User: The site poses an awkward chemical problem: greasy helix and strand side chains lie beside a cluster of positive charges, with an acidic residue close by. A binder has to cover the first without mishandling the second. The target is a bacterial mRNA interferase toxin of the RelE/StbE family, an enzyme that cuts messenger RNA, and the binder is a nanobody. Both chains are numbered sequentially.

Target sequence: MLKLSYTSQFKRDYKRYEHNKTVVDALQEALNKLITEIPLPAKYKDHQLKGNLNNCRECHLTPDVLLLYRIQDEVLILVRIGTHSNLFN

Starting nanobody: QVQLVESGGGLVQAGGSLRLSCAASGNISIYYIMGWYRQTPGSQRELVATIEGVAGRFAGNTNYVDSVKGRFTISGDNAKNTVYLQMSSLKPEDTAVYYCNLNDKLAEDEEEGNYWGQGTQVTVSS

Backbone model:
């Protein structure tokens, strides 16, 4: 299984969602798949980001809430969590 | 809140074995460290062993204090949210109260989200 890490920004982002059962349940399912290196189900629309973030992947925990993550040196790194506008605008 | 229930302590002869259990219940985080500490009278609690918990799974990330490496093994049962400390080749110096700990890595500050069991006595006679 991959080791888990997170950025300080992810930890700050997560506070907004920690009591949101729908987001937390989706995050738990996504993390279970990611740490065991099982492909995410299609509903997550998991894909690699382009440009300056091409070392990161993005998936949809809900239609509105995204998880940004990276896998590097057998570590799953949680980079950010939030809406598209919060993360990219 | 998280509750920790320990079991498995007792009296054992040197060279013997014991298995400690710690069951966690309540609002368990998606990312935490569980493990065991021990304390003798007049001393601070000492880390014994830890294991990482991620999204309802105990990951393979373990850590041990040098004095127990090769003799103690920490493991987890995902379905029961339970960690075990298998103690082998016990020595009188292992005599202590053993405390289960859970540290929520996503808690607001480092001291918040730290939970302790009541402790279980392990006594190793010579």
């Amino acid at each position: 299984m991959l080791k888990l890490s997170y950025t300080s920004q992810f930890k700050r982002d997560y506070k907004r969602y920690e009591h949101n059962k729908t987001v937390v349940d989706a995050l738990q399912e996504a993390l279970n798949k990611l740490i065991t290196e099982i492909p995410l189900p299609a509903k997550y629309k998991d894909h690699q980001l382009k440009g300056n973030l091409n070392n990161c992947r993005e998936c949809h925990l809900t239609p509105d809430v995204l998880l940004l993550y990276r896998i590097q040196d057998e570590v799953l790194i949680l980079v950010r969590i939030g809406t598209h506008s919060n993360l990219f605008n | 809140q998280v509750q920790l229930v320990e079991s498995g302590g007792g009296l054992v002869q040197a060279g013997g074995s014991l298995r400690l259990s710690c069951a966690a219940s309540g609002n368990i985080s998606i990312y935490y460290i569980m493990g065991w500490y021990r304390q003798t009278p007049g001393s601070q609690r000492e880390l014994v062993a830890t294991i990482e918990g991620v999204a309802g799974r105990f990951a393979g990330n373990t850590n041990y204090v040098d004095s127990v490496k090769g003799r103690f093994t920490i493991s987890g049962d995902n379905a029961k949210n339970t960690v075990y400390l298998q103690m082998s080749s016990l020595k009188p110096e292992d005599t202590a109260v053993y405390y289960c700990n859970l540290n929520d890595k996503l808690a607001e500050d480092e001291e918040e989200g730290n939970y302790w069991g009541q402790g279980t006595q392990v006594t190793v006679s010579s």

What does the starting interface look like?

Reply: These complexes are modelled and the binding outcomes are predicted from them; nothing here is measured. In CDR1, the binder's Ile30 and Tyr31 meet the target's Leu27, Tyr14, Leu4 and Tyr6. In CDR2, Val54, Ala55 and Arg57 lie along a helix through Gln28, Leu31, Asn32, Ile35 and Thr36. In CDR3, Lys105 to Glu108 run past Tyr6, Tyr14, Lys11 and Lys15. This design is the first baseline.

User: Is A55H/K105L, in CDR2 and CDR3, a favourable change for binding the target?

Reply: No, unfavourable: predicted binding is far worse, so the baseline stays. Ala55 touches the target's Gln28, Leu31 and Asn32, and its backbone hydrogen-bonds to Asn32. Lys105 makes a backbone hydrogen bond to Tyr6. With both mutations, the model finds no reliable placement. Histidine may simply be too large for alanine's spot, though this trial doesn't separate the two changes.

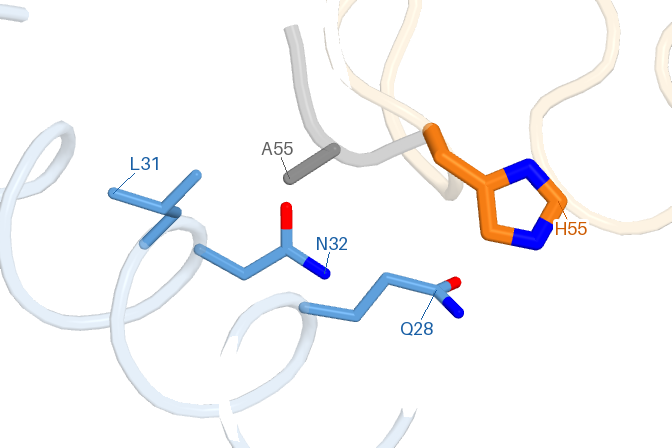
A55H in close-up, with the old side chain in gray, the new one in orange and the target's Gln28, Leu31 and Asn32 in blue. The close-ups each come from a single predicted structure, whose polar contacts are dashed; the discussion ignores those that don't recur across predictions.

User: Could R57Q/L106V boost binding?

Reply: No, it likely reduces binding, and by a wide margin in the prediction. The baseline is unchanged. Arg57 lies against the target's Asn32 and Thr36, while Leu106 fills a space beside Tyr6 and Tyr14. No trustworthy pose emerges for the variant. Valine is smaller than leucine and may fill that space less well, but the loss of arginine's charge could matter too.

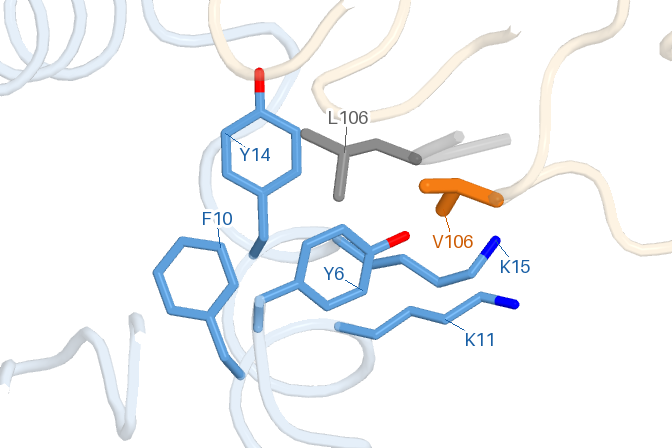
L106V in close-up, near the target's Tyr6, Phe10, Lys11, Tyr14 and Lys15.

User: Next is A59V/A107K, in CDR2 and CDR3. Would you classify its effect on binding as increased, decreased or unchanged?

Reply: Increased, by prediction, so both mutations join the baseline. Ala59 only grazes the target's Met1, whereas Val59 rests firmly against it. At 107, a backbone hydrogen bond to Lys11 gives way to a salt bridge between the new lysine and Glu18. Opposite charges suit each other there, which may help, but the gain belongs to the pair.

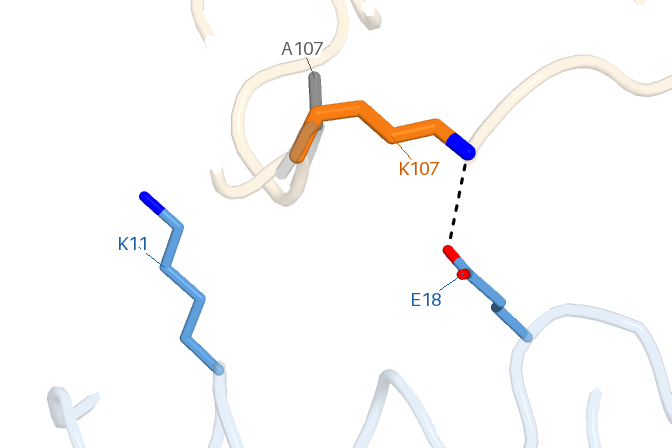
A107K in close-up, with the target's Lys11 and Glu18.

User: Is Y31N/R57K favourable for binding the target?

Reply: Yes, favourable in the prediction, and both mutations are carried forward. Tyr31 touches the target's Leu4 and Tyr6 and hydrogen-bonds to Leu4's backbone. Asn31 keeps only Tyr6, now with a hydrogen bond to it. Lys57 settles on Asn32, where Arg57 had made only slight contact. Elsewhere, Ile30 loses Leu31 and Lys105 loses its bond to Tyr6, so the contacts don't really explain the improvement.

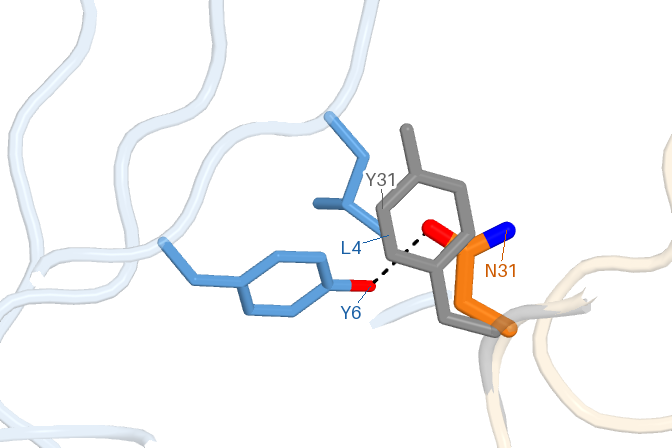
Y31N in close-up, beside the target's Leu4 and Tyr6.

User: Could I30V/N31I/K57R boost binding? The last of these restores the starting arginine.

Reply: No, it likely reduces binding, with a large predicted drop, and the baseline keeps Ile30, Asn31 and Lys57. Yet the contacts look respectable. Val30 gives up the target's Tyr14 but gains Leu31, Ile31 touches both Leu4 and Tyr6, and Arg57 still rests on Asn32. Nothing in that list accounts for so large a loss.

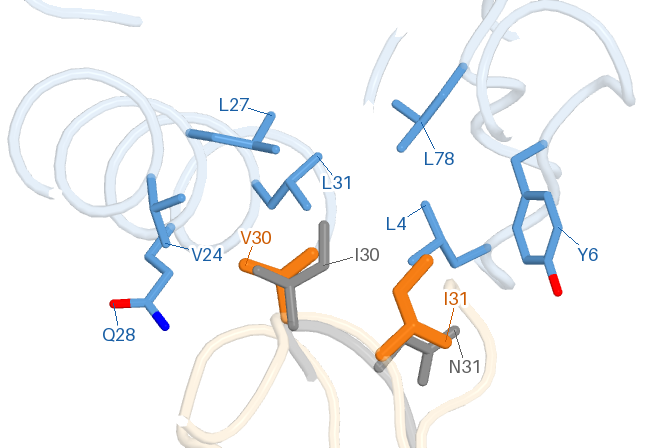
I30V and N31I in close-up, among the target's Leu4, Tyr6, Val24, Leu27, Gln28, Leu31 and Leu78.

User: Now keep Ile30 and try S29P/N31I/K57R. Is binding increased, decreased or unchanged?

Reply: Increased, according to the prediction, and the baseline now carries Pro29, Ile31 and Arg57. Neither Ser29 nor Pro29 has a steady contact with the target. Ile31 reaches Leu4 as well as Tyr6, Arg57 touches Asn32 and Thr36, and Lys105 regains its backbone bond to Tyr6. A nonpolar side chain plausibly suits Leu4. Still, N31I/K57R also featured in the previous trial's failure, so that pair doesn't guarantee success.

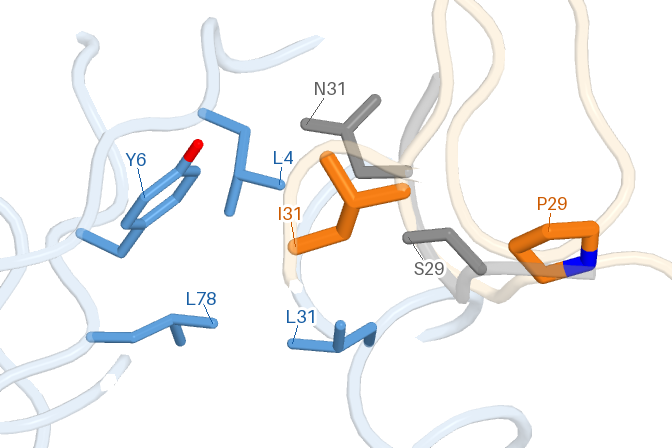
S29P and N31I in close-up, with the target's Leu4, Tyr6, Leu31 and Leu78.

User: Is A55S/K105Y a favourable change?

Reply: No, unfavourable, with far weaker binding predicted; the baseline holds. Ala55 sits snugly against the target's Gln28, Leu31 and Asn32, and Lys105 offers backbone hydrogen bonds to Tyr6 and Lys11. The variant's pose can't be trusted. Serine is only a little larger than alanine but more polar, which may suit the contact with Leu31 less; tyrosine at 105 is an equally open suspect.

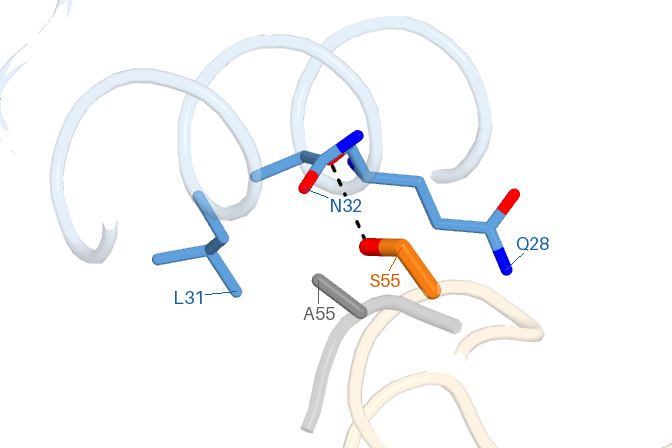
A55S in close-up, facing the target's Gln28, Leu31 and Asn32.

User: Could R57K/L106N boost binding?

Reply: No, it likely reduces binding, again by a lot in the prediction, so nothing is carried forward. Leu106 now touches the target's Phe10 as well as Tyr6 and Tyr14, and Arg57 rests on Asn32 and Thr36. The model can't place the variant dependably. Lys57 was part of an earlier improvement, so suspicion leans towards polar asparagine among those aromatic rings, without proof.

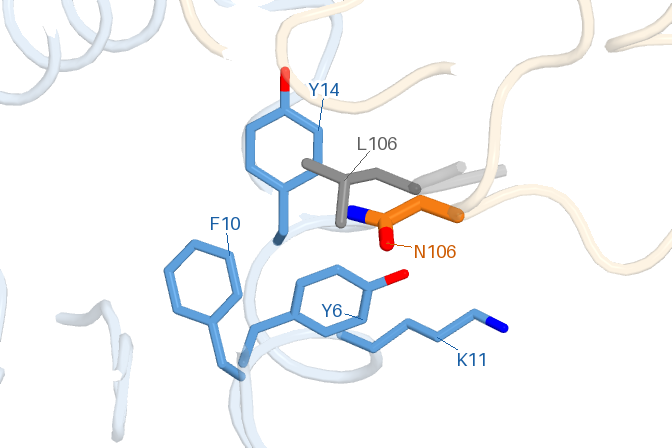
L106N in close-up, near the target's Tyr6, Phe10, Lys11 and Tyr14.

User: How would you classify V59G/K105R/L106H: increased, decreased or unchanged binding?

Reply: Decreased, and steeply, in the prediction; the baseline stands. Val59 covers the target's Met1, Lys105 bonds through its backbone to Tyr6 and Lys11, and Leu106 touches Tyr6, Phe10 and Tyr14. No dependable arrangement survives the triple mutation. Glycine has no side chain to cover Met1, and histidine is more polar than leucine. Either could contribute.

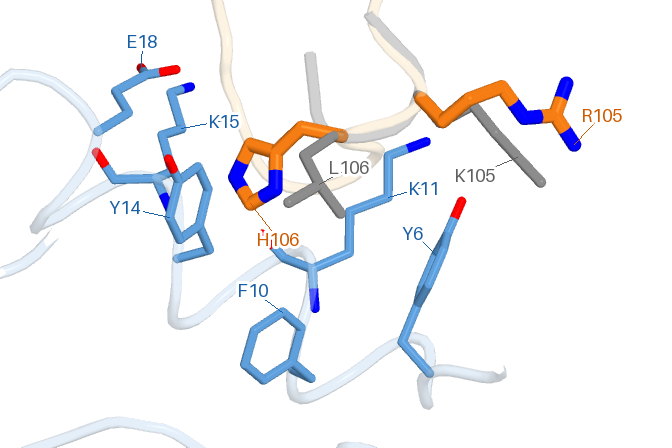
K105R and L106H laid onto the earlier design's pose, with the target's Tyr6, Phe10, Lys11, Tyr14, Lys15 and Glu18.

User: Is A55I/L106D favourable for binding?

Reply: No, unfavourable: a large predicted loss leaves the baseline as it was. Both positions are in close contact, Ala55 with the target's Gln28, Leu31 and Asn32, and Leu106 with Tyr6, Phe10 and Tyr14. The model has no confident answer for how the variant sits. Isoleucine adds bulk at 55 and aspartate puts a charge at a largely nonpolar contact, so either change is a plausible cause.

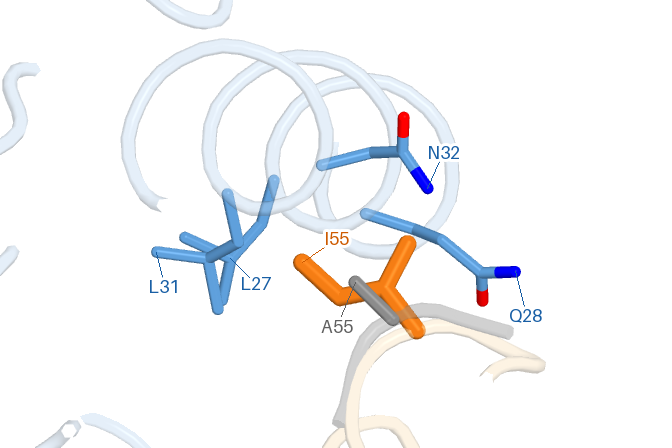
A55I laid onto the earlier design's pose, with the target's Leu27, Gln28, Leu31 and Asn32.

User: Could I31D/G53A/K107A boost binding?

Reply: No, it likely reduces binding, with a large predicted loss, and the baseline doesn't change. Asp31 hydrogen-bonds to the target's Tyr6 but loses Leu4. Ala107 gives up the salt bridge with Glu18 and merely brushes Lys11. Position 53 has no steady contact either way. Nearby, Val54 loses Ile35, Ala55 loses Asn32 and Arg57 loses Thr36. The lost charge pairing may hurt, but the trial doesn't isolate it.

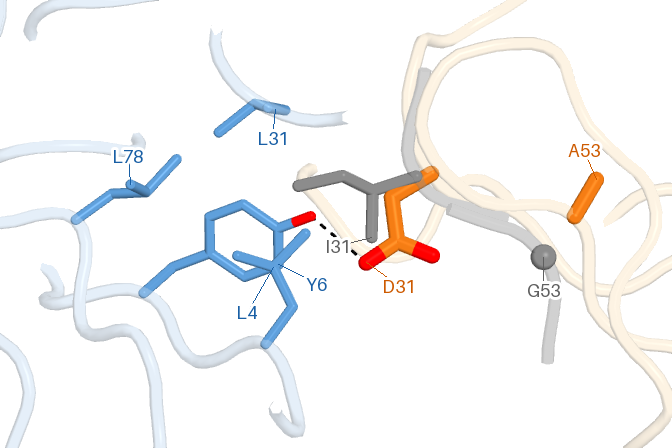
I31D and G53A in close-up, around the target's Leu4, Tyr6, Leu31 and Leu78.

User: And V59L/K105R: increased, decreased or unchanged?

Reply: Unchanged, as far as the prediction can tell, so the baseline keeps Val59 and Lys105. Leu59 covers the target's Met1 just as valine does, both being nonpolar. Arg105 preserves the backbone hydrogen bonds to Tyr6 and Lys11. Since arginine is tolerated here, it looks a less likely culprit in the earlier V59G/K105R/L106H failure.

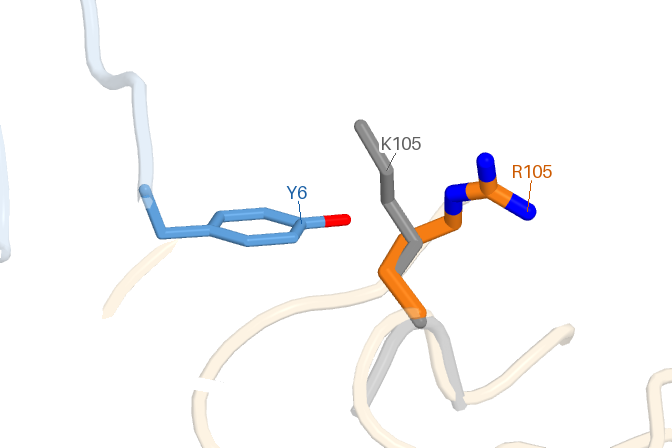
K105R in close-up, beside the target's Tyr6.

User: Is A55Y/E108W a favourable change?

Reply: No, unfavourable, with binding predicted to be far worse; the baseline remains. Tyr55 keeps the target's Gln28 and the backbone bond to Asn32 but loses its contact with Leu31. Trp108 swaps Glu108's salt bridge with Lys15 for contacts with Lys11, Arg12 and Lys15. Val54 also shifts from Leu4 to Leu31. Tyrosine's size may disturb the fit around 55, though tryptophan could share the blame.

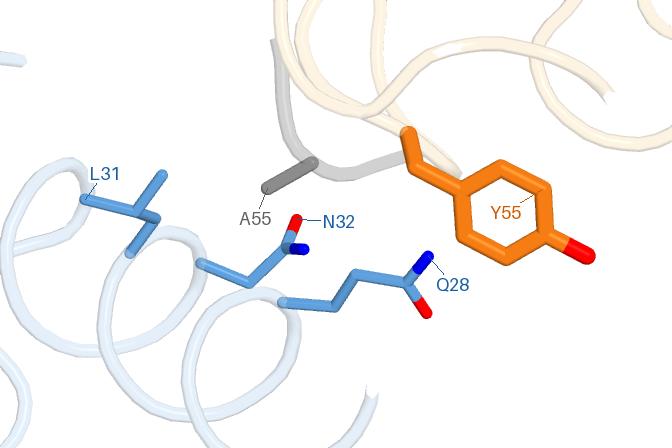
A55Y in close-up, with the target's Gln28, Leu31 and Asn32.

User: Could I30F/I31E, both in CDR1, boost binding?

Reply: No, it likely reduces binding, by a large predicted margin, and the baseline is kept. Phe30 actually touches more of the target, including Tyr6, Tyr14, Leu27, Gln28 and Leu31. Glu31 stays on Leu4 and hydrogen-bonds to Tyr6. The costs appear elsewhere: Ala55 loses Gln28, Lys105 loses its bond to Tyr6, and Leu106 loses Phe10. Phenylalanine's bulk may push neighbours aside, but glutamate's charge is another candidate.

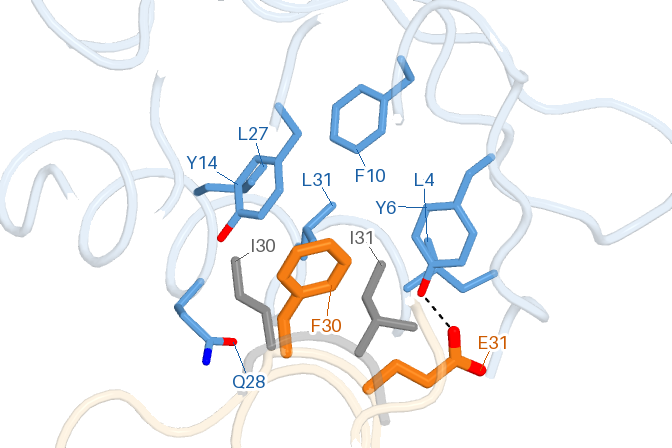
I30F and I31E in close-up, among the target's Leu4, Tyr6, Phe10, Tyr14, Leu27, Gln28 and Leu31.

User: How would you classify I30V/E108I: increased, decreased or unchanged binding?

Reply: Increased, in the prediction, and both mutations enter the baseline. Val30 keeps the target's Leu27 and Gln28 while giving up Tyr14 and Val24. Ile108 trades the salt bridge with Lys15 for contact with Lys11 and Lys15, perhaps along the nonpolar stretches of those lysines. I30V was also in an earlier failure, so its effect seems to depend on its companions.

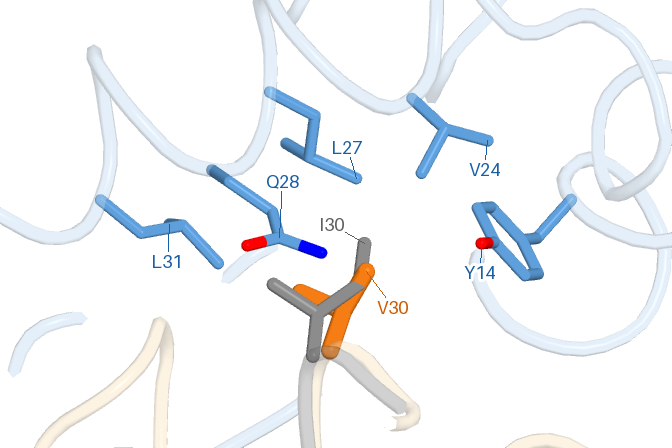
I30V in close-up, with the target's Tyr14, Val24, Leu27, Gln28 and Leu31.

User: Is I33V/K105L favourable?

Reply: Neutral, neither favourable nor harmful in the prediction, so the baseline retains Ile33 and Lys105. Position 33 has no steady contact with the target before or after. Leu105 keeps both backbone hydrogen bonds, to Tyr6 and Lys11. Those bonds don't come from the side chain, which probably explains why losing lysine's charge costs little.

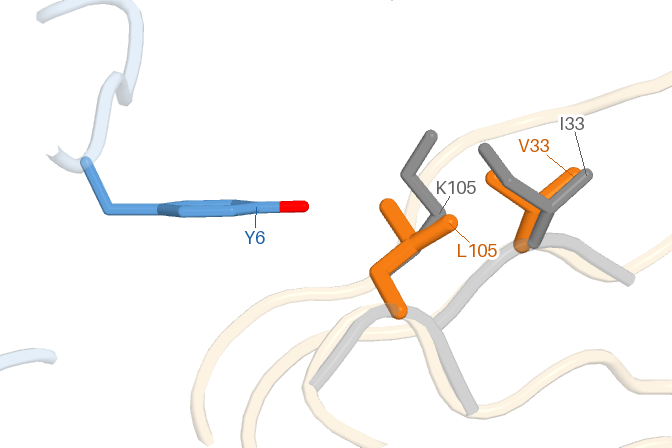
I33V and K105L in close-up, near the target's Tyr6.

User: Could V59L/K105Q/I108V boost binding?

Reply: No, binding likely stays level, and the baseline is left alone. Leu59 still covers the target's Met1. Gln105 keeps the backbone bonds to Tyr6 and Lys11 and adds contact with Tyr6. Val108, smaller than isoleucine, loses Lys15 and only skims Lys11. The extra contact at 105 may offset that, but the trial can't show it.

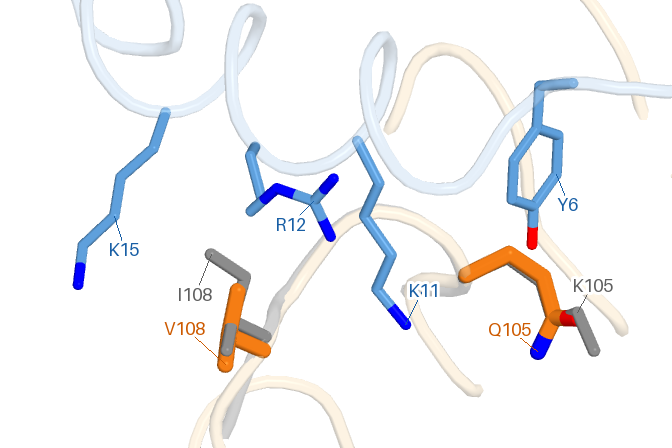
K105Q and I108V in close-up, with the target's Tyr6, Lys11, Arg12 and Lys15.

User: Would V30F/L106I count as increased, decreased or unchanged binding?

Reply: Decreased, by a large predicted margin, so Val30 and Leu106 stay. Val30 touches the target's Leu27 and Gln28; Leu106 touches Tyr6, Phe10 and Tyr14. The variant's placement is too uncertain to read. Isoleucine is as nonpolar as leucine, so if it contributes, shape rather than polarity is the likelier reason. Phenylalanine's added bulk is the other possibility.

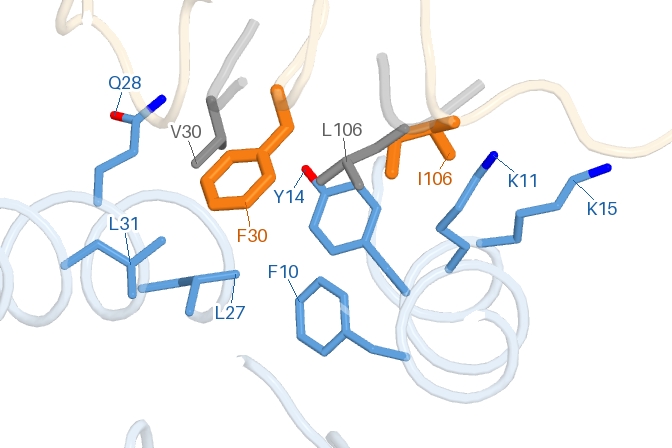
V30F and L106I in close-up, around the target's Phe10, Lys11, Tyr14, Lys15, Leu27, Gln28 and Leu31.

User: Which design is the overall best, then?

Reply: The baseline after I30V/E108I. Relative to the start, it carries S29P, I30V, Y31I, A59V, A107K and E108I, and its predicted binding is far better.

Best design: QVQLVESGGGLVQAGGSLRLSCAASGNIPVIYIMGWYRQTPGSQRELVATIEGVAGRFVGNTNYVDSVKGRFTISGDNAKNTVYLQMSSLKPEDTAVYYCNLNDKLKIDEEEGNYWGQGTQVTVSS

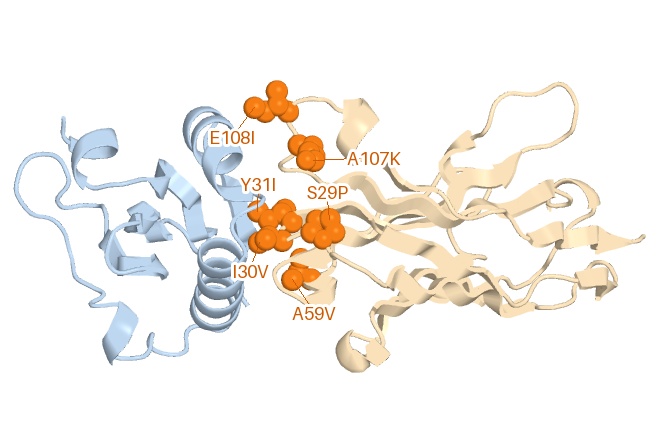
The whole final complex, with the target in pale blue, the binder in pale orange and the changed side chains as orange spheres.

User: What does this target want from a binder?

Reply: The predictions favor a compact, mostly nonpolar surface with one well-placed positive charge. In CDR1, they favor a modest aliphatic side chain at 30, against the target's Leu27 and Gln28, and isoleucine at 31, against Leu4 and Tyr6. Phenylalanine at 30 and acids at 31 appear only in losing combinations.

In CDR2, keep alanine at 55, beside Gln28, Leu31 and Asn32: histidine, serine, isoleucine and tyrosine all sit in failed variants, though never alone. Arginine at 57 suits Asn32 and Thr36, and lysine may serve. Valine or leucine at 59 covers Met1.

In CDR3, keep leucine at 106 for Tyr6, Phe10 and Tyr14; all five replacements, polar or nonpolar, belong to losing combinations. Lysine at 107 can pair with Glu18. Position 108 accepts isoleucine or valine near Lys11 and Lys15, while tryptophan is doubtful. Position 105 works through its backbone, so its side chain is freer, though tyrosine remains suspect. Most mutations were tested together, so these are leanings, and whether any of the designs truly binds is unknown.